User: What is the target?

Model: It is nicotinamide-nucleotide adenylyltransferase, an enzyme of NAD synthesis, from TACK group archaea.

User: Where does the binder sit? These are the sequences.

Target: MDGLLIGRFQPFHLGHLDAVLFGLSRTENLFIGIGSSNKSNERKNPFSAEERTEMIISSIESSMIDRLKIFDIPDVDNHEKWTFEIDQIVPKYDVVFSNDEFTKTLFERRKIDVIPVVLKDREKFSGTNIRNLITDDKNWQDLVPRGTRKVLDKINAIERLKNL

Starting 85-residue minibinder: SEEEKARRRAELLAQARRLVALAKRSNEPQAKFIRGLAENPVQVLASGAAEGDSFGELEVIRNFLVENQPVLEEIDAERRRRGGQ

Predicted starting complex, target first:
């Protein structure tokens, strides 16, 4: 059984890591879709798809990387076709891991099972909250895995966010 | 506080190490899978990284191990019933 997990990962944070570990524990392969992959260097999407991919790969145990496959999912104008566009990009998957009601509705309409991921403290582990903390350089390191931190340090994320 | 956070980190680490050790008592595929995700991260987090920088990651790994504790305990109990193989 193979699974699909989609997120923007702006940046990849501990809530995402929890979801990835859960997905890996339930599947043979986990496909990760980087949503809005064609967006970068803007306030809500500061990091490139390549940078976000590096955050994920650097945060997962290397012996498990072969079970994890990452794909770019660019934005589309027609939400009704979104899940079919995903099928053109990712291999066959049997289940979707998501807590997003819009995502759940679209996949369930196609008769694809959506398994919820239990998230503790959703407000704390939101991309918006974490980006704000990075901009102010205040206690953001506790909210991301060390792989994400290494990428954010390397690209000087604080300066990037302040200029957006 | 930093002192409370340090004490809590030590508790999380001890719990994670115990559950990894439990997973290592068996070669059943599910026990090997669980420790394969967790053993090296727990070892790295124990090696003296800055406590504030690693607390959240340690908590995620510990929670993963705790969620799998009933499965690990059943596997160990079955191993013990079969003579400790």
């Amino acid at each position: 059984m193979d699974g699909l997990l989609i997120g923007r990962f702006q940046p990849f944070h501990l809530g995402h890591l929890d979801a990835v570990l859960f997905g890996l524990s339930r599947t043979e392969n986990l496909f990760i879709g980087i949503g809005s992959s064609n967006k970068s260097n803007e306030r809500k999407n500061p990091f490139s798809a390549e940078e976000r991919t590096e955050m994920i790969i650097s945060s997962i145990e290397s012996s498990m990387i072969d079970r994890l496959k990452i794909f770019d999912i660019p934005d589309v104008d027609n939400h009704e076709k979104w899940t079919f566009e995903i099928d053109q990009i990712v291999p066959k998957y049997d289940v979707v891991f998501s807590n997003d009601e819009f995502t759940k509705t679209l996949f369930e309409r196609r008769k694809i099972d959506v398994i919820p991921v239990v998230l503790k403290d959703r407000e704390k582990f939101s991309g918006t909250n974490i980006r704000n903390l990075i901009t102010d350089d205040k206690n953001w390191q506790d909210l991301v895995p060390r792989g994400t931190r290494k990428v954010l340090d390397k690209i000087n994320a604080i300066e990037r966010l302040k200029n957006l | 506080s930093e002192e409370e956070k340090a004490r809590r980190r030590a508790e999380l680490l001890a719990q994670a190490r115990r559950l990894v050790a439990l997973a290592k008592r068996s070669n059943e595929p599910q026990a090997k899978f669980i420790r394969g995700l967790a053993e090296n991260p727990v070892q790295v987090l124990a090696s003296g990284a800055a406590e504030g920088d690693s607390f959240g990651e340690l908590e995620v790994i510990r929670n993963f191990l705790v969620e799998n504790q009933p499965v690990l305990e059943e596997i160990d109990a079955e191993r013990r019933r079969r003579g400790g193989q």

Model: It lies on a mostly helical target surface, where Leu14, Leu17, Leu21, Leu24 and Met64 sit among charged Asp18, Glu61, Arg146 and Arg149. Every structure and outcome here comes from computation, with nothing measured.

User: Binder Glu57 salt-bridges target Arg146, and binder Phe64 rests on target Leu21. With Glu57Lys + Phe64Tyr, should we expect improvement?

Model: No, expect a large decline, with no reliable pose. Lysine may be repelled by the target's arginines, though the tyrosine could also be responsible.

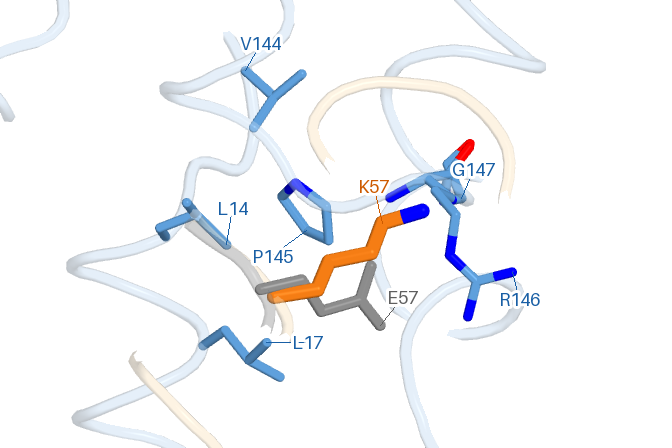
Glu57Lys overlaid on the earlier pose near target Pro145 and Arg146, with the old side chain gray, the new orange and target residues blue. Each close-up shows one of several predicted models, with close polar atoms joined by dashes; the text counts only contacts that most of the models share.

User: Binder Leu37 contacts target Leu21 and Met64, while binder Glu67 sits near target Asp18. Does Leu37Ile + Glu67Arg sacrifice binding strength?

Model: No, predicted strength improves greatly, making this the running best. Ile37 keeps both contacts, and binder Arg67 salt-bridges Asp18. Turning repulsion into attraction plausibly helps, although neither edit is tested alone.

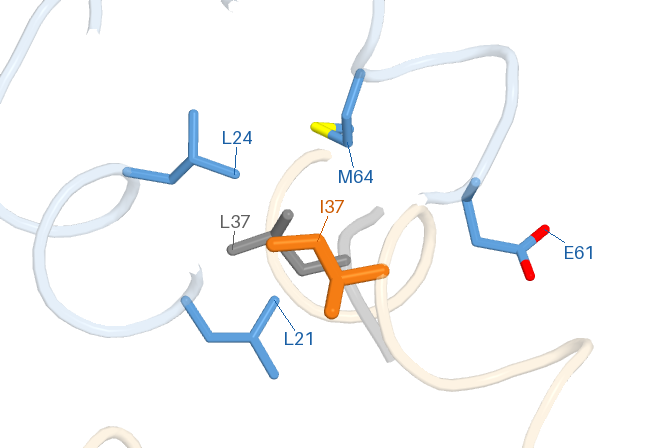
Leu37Ile with target Leu21, Leu24, Glu61 and Met64.

User: Binder Gly36 grazes target Glu61, Ser63 and Met64, and binder Phe55 makes a backbone hydrogen bond with target Asp142. How does Gly36Arg + Phe55Leu rate for affinity?

Model: Null, most likely, so it is not kept. Arg36 gains a backbone hydrogen bond with Ser63 and lies against Met64, while Leu55 has no lasting contact. Gain and loss may cancel.

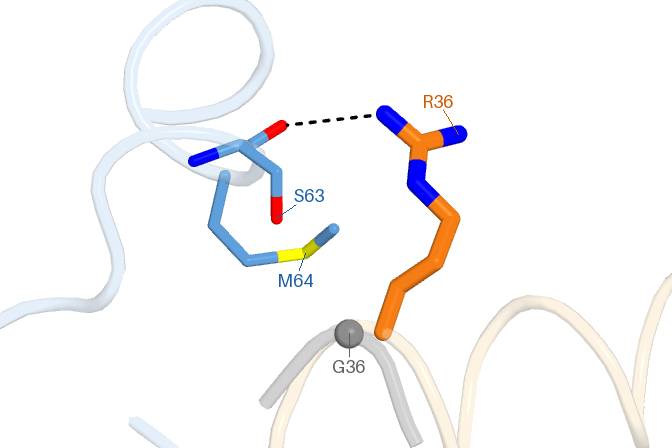
Gly36Arg with target Ser63 and Met64.

User: Binder Glu57 and Arg67 salt-bridge target Arg146 and Asp18, respectively. Does Glu57Gly + Arg67Ile give better affinity than the running best?

Model: No, predicted affinity is far poorer, and the pose is uncertain. Neither replacement can form a salt bridge, and glycine may also loosen the binder's third helix.

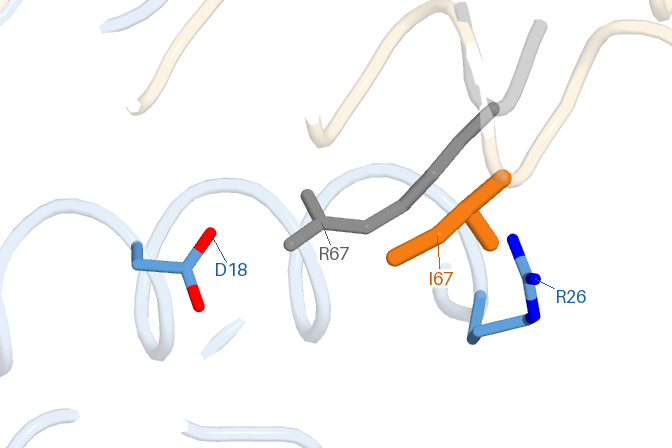
Arg67Ile with target Asp18 and Arg26.

User: Binder loop residue Gly52 has no regular partner, and binder Glu59 brushes target Lys120. How should Gly52Phe + Glu59Lys rank?

Model: Below the running best, in the prediction. Phe52 only skims target Arg149, and Lys59 loses contact. The loop may need glycine's flexibility, or lysine may be unwelcome near Lys120.

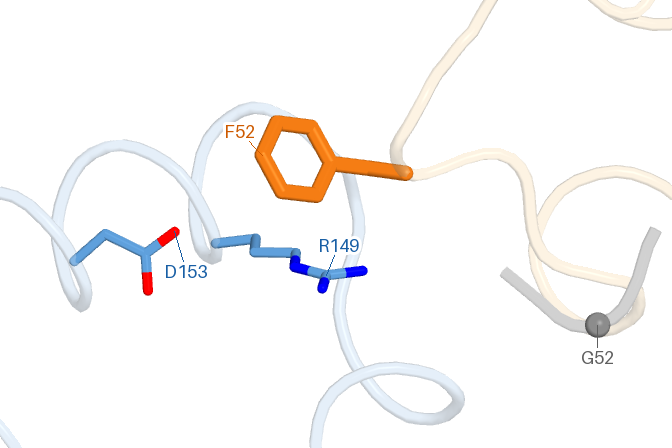
Gly52Phe near target Arg149 and Asp153, with the old binder overlaid on the new pose.

User: If Glu59Tyr alone replaces that light contact with target Lys120, should we expect improvement?

Model: No, expect no meaningful change, so Glu59 stays. Tyr59 leans on target Leu119 and binder Asn63 hydrogen-bonds target Asp18, but binder Glu57 leaves target Leu14. Position 59 apparently needs no negative charge.

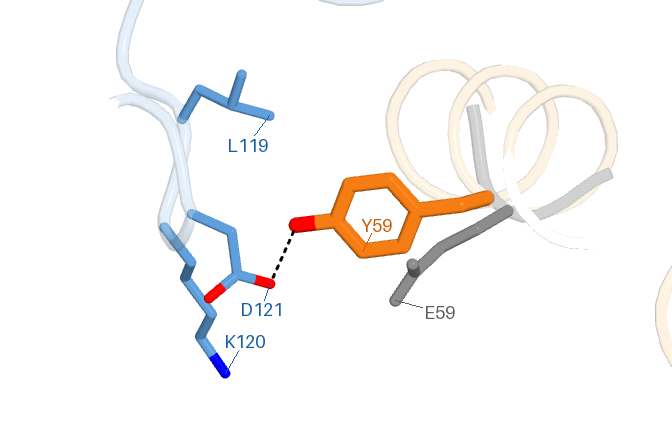
Glu59Tyr with target Leu119, Lys120 and Asp121.

User: In the binder's second helix, Phe33 covers target Leu24, Ser25, Met64 and Arg67, and Val44 touches target Arg146. Does Phe33Leu + Val44Asn sacrifice strength?

Model: No, predicted strength improves, and this becomes the running best. Leu33 only grazes target Ser25 and Arg67, while Asn44 hydrogen-bonds target Glu61. Binder Ser54 and Phe64 also reach target Arg146 and Ser25, respectively. The hydrogen bond or the resettled fit may help, but the edits cannot be separated.

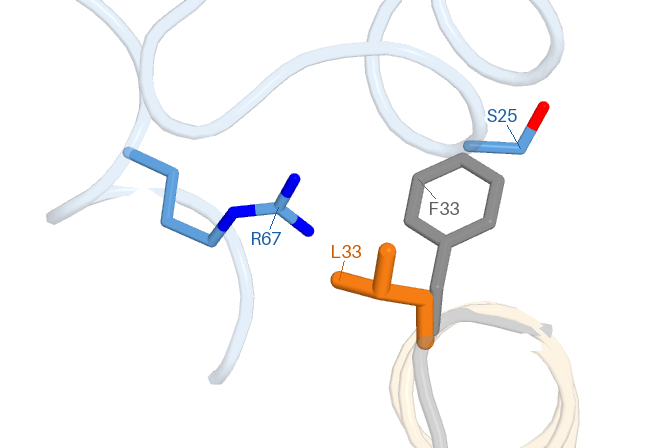
Phe33Leu near target Ser25 and Arg67, with the old binder overlaid on the new pose.

User: Binder Pro41, in the same helix, rests against target Glu61. Is Pro41Ile positive, negative or null for affinity?

Model: Positive, as predicted, giving a new running best. Ile41 itself makes no persistent contact. However, binder Asp53 now salt-bridges target Arg146, binder Glu57 salt-bridges target Arg149, and binder Leu33 meets target Thr27. Removing proline may relax the helix and reseat the binder.

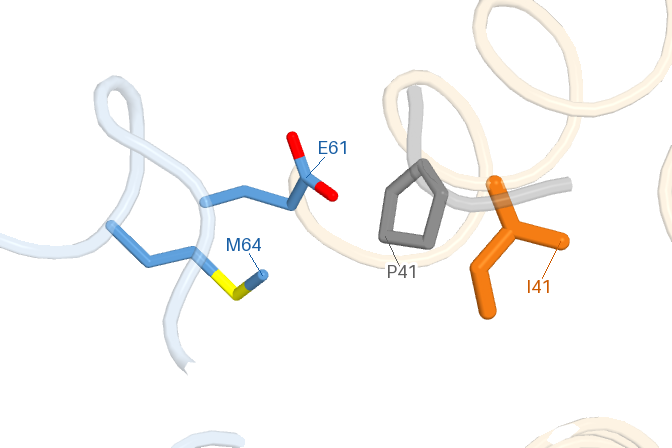
Pro41Ile with target Glu61 and Met64.

User: Binder Arg67 engages target Asp18, Phe22 and the Val118 backbone, and binder Asn68 hydrogen-bonds target Arg26. Does Arg67Tyr + Asn68Ser give better affinity?

Model: No, poorer affinity is predicted. Tyr67 hydrogen-bonds Asp18 and keeps Phe22 but loses the salt bridge and Val118, while Ser68 just brushes target Ser25. Binder Gln30 gains hydrogen bonds to the target backbone as binder Leu33 and Ile37 lose packing. The combined losses probably outweigh the gains.

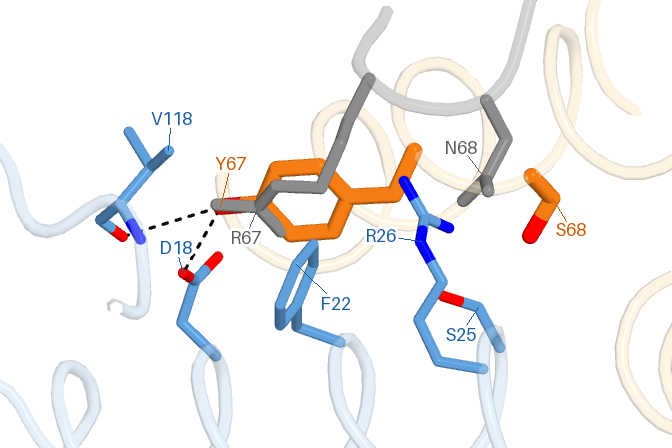
Arg67Tyr + Asn68Ser with target Asp18, Phe22, Ser25, Arg26 and Val118.

User: Binder Asn40 touches target Glu61 and hydrogen-bonds target Ser63. Where should Asn40His rank?

Model: Level with the running best, computationally, so Asn40 stays. His40 keeps Glu61 but drops the Ser63 bond, suggesting that bond matters little.

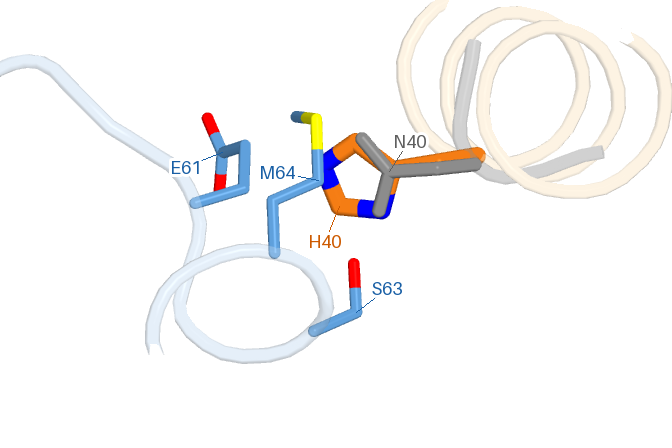
Asn40His with target Glu61, Ser63 and Met64.

User: Binder Leu33 contacts target Ser25 and Thr27. Binder Glu57 engages target Pro145, Arg149 and the Arg146 backbone. Should we expect Leu33Pro + Glu57Gln to improve things?

Model: No, expect little change, and neither edit is kept. Pro33 retains only Ser25. Gln57 loses the salt bridge but keeps Pro145 and the backbone hydrogen bond, and adds target Leu14. Reach and hydrogen bonding may matter more here than negative charge.

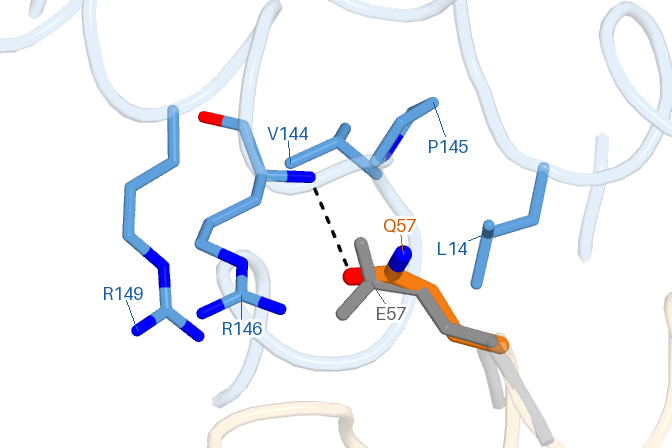
Glu57Gln with target Leu14, Pro145, Arg146 and Arg149.

User: Beside binder Leu33, which contacts target Ser25 and Thr27, Ile34 skims target Ser25 and Arg26. Does Leu33Glu + Ile34Phe sacrifice strength?

Model: Yes, predicted strength falls. Glu33 keeps both contacts, Phe34 finds no stable partner, and binder Asn40 leaves target Glu61. A charge near target Glu28 or the added bulk may be costly, but the contacts give no clear explanation.

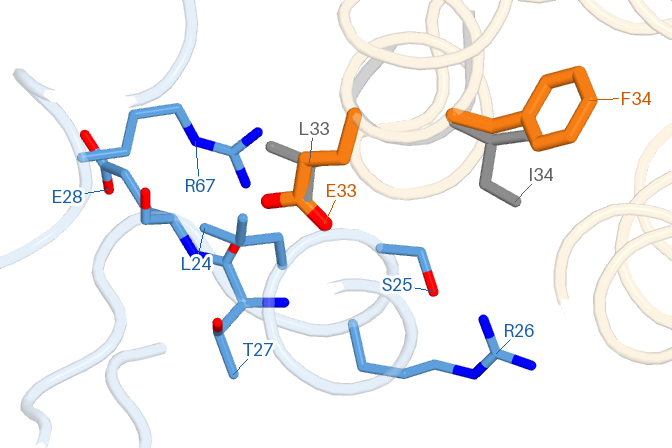
Leu33Glu + Ile34Phe with target Ser25, Arg26, Thr27 and Glu28.

User: Binder Asp53 salt-bridges target Arg146, and binder Gly56 lightly touches target Leu14 and Asp142. How does Asp53Lys + Gly56Ser rate for affinity?

Model: Probably null, so the running best stands. Lys53 puts like charges together at Arg146, while Ser56 hydrogen-bonds the Asp142 backbone. These may offset each other, or the loop's salt bridge may contribute little.

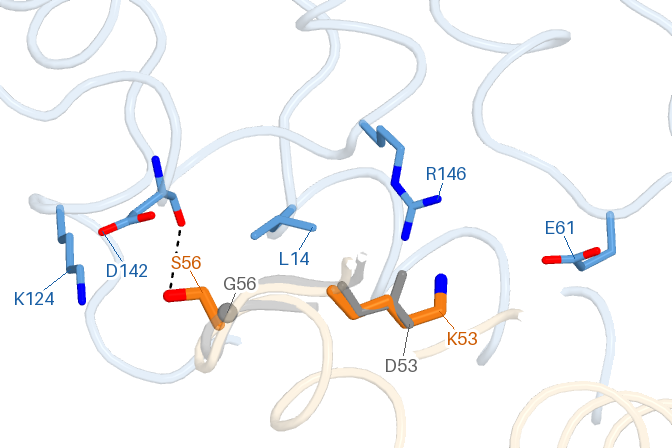
Asp53Lys + Gly56Ser with target Leu14, Asp142 and Arg146.

User: Binder Val60 nestles against target Leu14, Leu17 and Asp18, and binder Arg67 holds Asp18, Phe22 and Val118. Does Val60Thr + Arg67Met give better affinity?

Model: No, predicted affinity is about equal, and the pair is not kept. Thr60 keeps Leu17 and hydrogen-bonds target Asp18 and Lys120, while Met67 retains only Phe22. Threonine may compensate by giving Asp18 another polar partner.

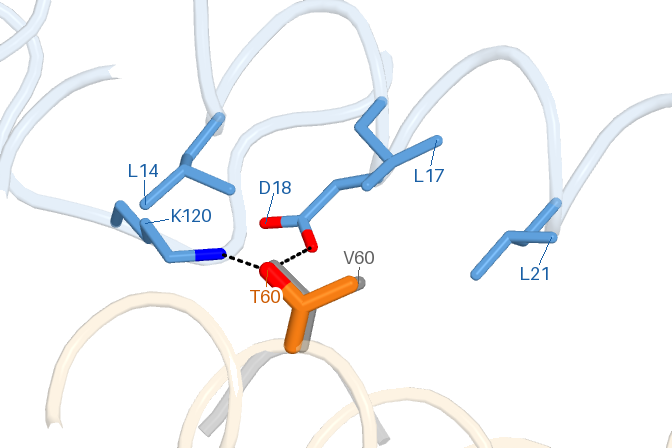
Val60Thr with target Leu14, Leu17, Asp18 and Lys120.

User: Starting from those same Val60 and Arg67 contacts, how should Val60Trp + Arg67His rank?

Model: The mutant is predicted far below the running best, with no dependable pose. Tryptophan probably overfills a space that suits valine or threonine, and histidine lacks arginine's reach and reliable charge. Either could contribute.

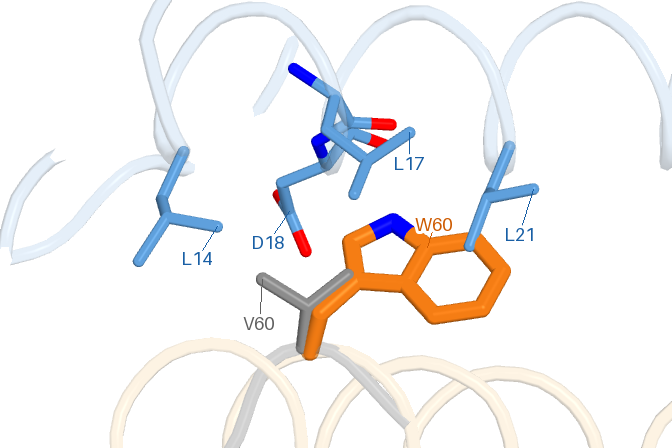
Val60Trp overlaid on the earlier pose with target Leu14, Leu17, Asp18 and Leu21.

User: Which design is best overall?

Model: The mutant carrying Phe33Leu + Leu37Ile + Pro41Ile + Val44Asn + Glu67Arg has a confidently modelled interface and is predicted to bind far better than the start.

Its sequence: SEEEKARRRAELLAQARRLVALAKRSNEPQAKLIRGIAENIVQNLASGAAEGDSFGELEVIRNFLVRNQPVLEEIDAERRRRGGQ

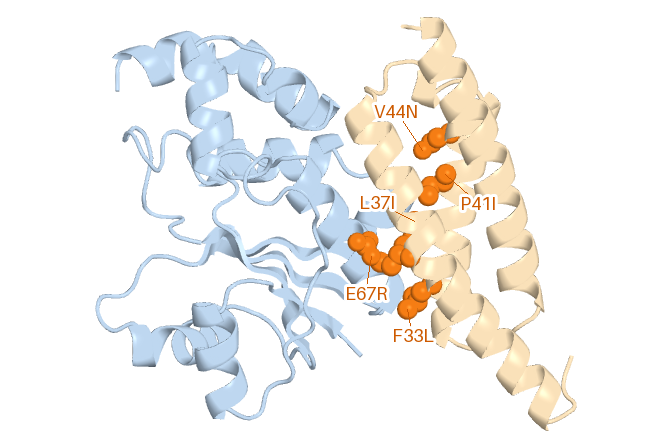
The final complex, with the target pale blue, the binder pale orange and side chains that differ from the start as orange spheres.

User: What does this target want from a binder?

Model: The predictions favor an interface carried by two helices. On the binder's second helix, they favor aliphatic residues at 33 and 37 against target Leu24, Ser25, Thr27 and Met64, isoleucine over proline at 41, and asparagine at 44 for target Glu61.

On the third, they favor glutamate or glutamine at 57, reaching the target's Arg146 backbone, and a small branched residue at 60 against target Leu17. Target Asp18 seems to want a partner, such as binder Arg67 or Thr60, while binder Asn68 serves target Arg26. Binder positions 40 and 59 tolerate the single edits tried.

The likely things to avoid, all inferred from paired edits, are lysine or glycine at 57, bulk at 60, and an acid at 67 facing target Asp18.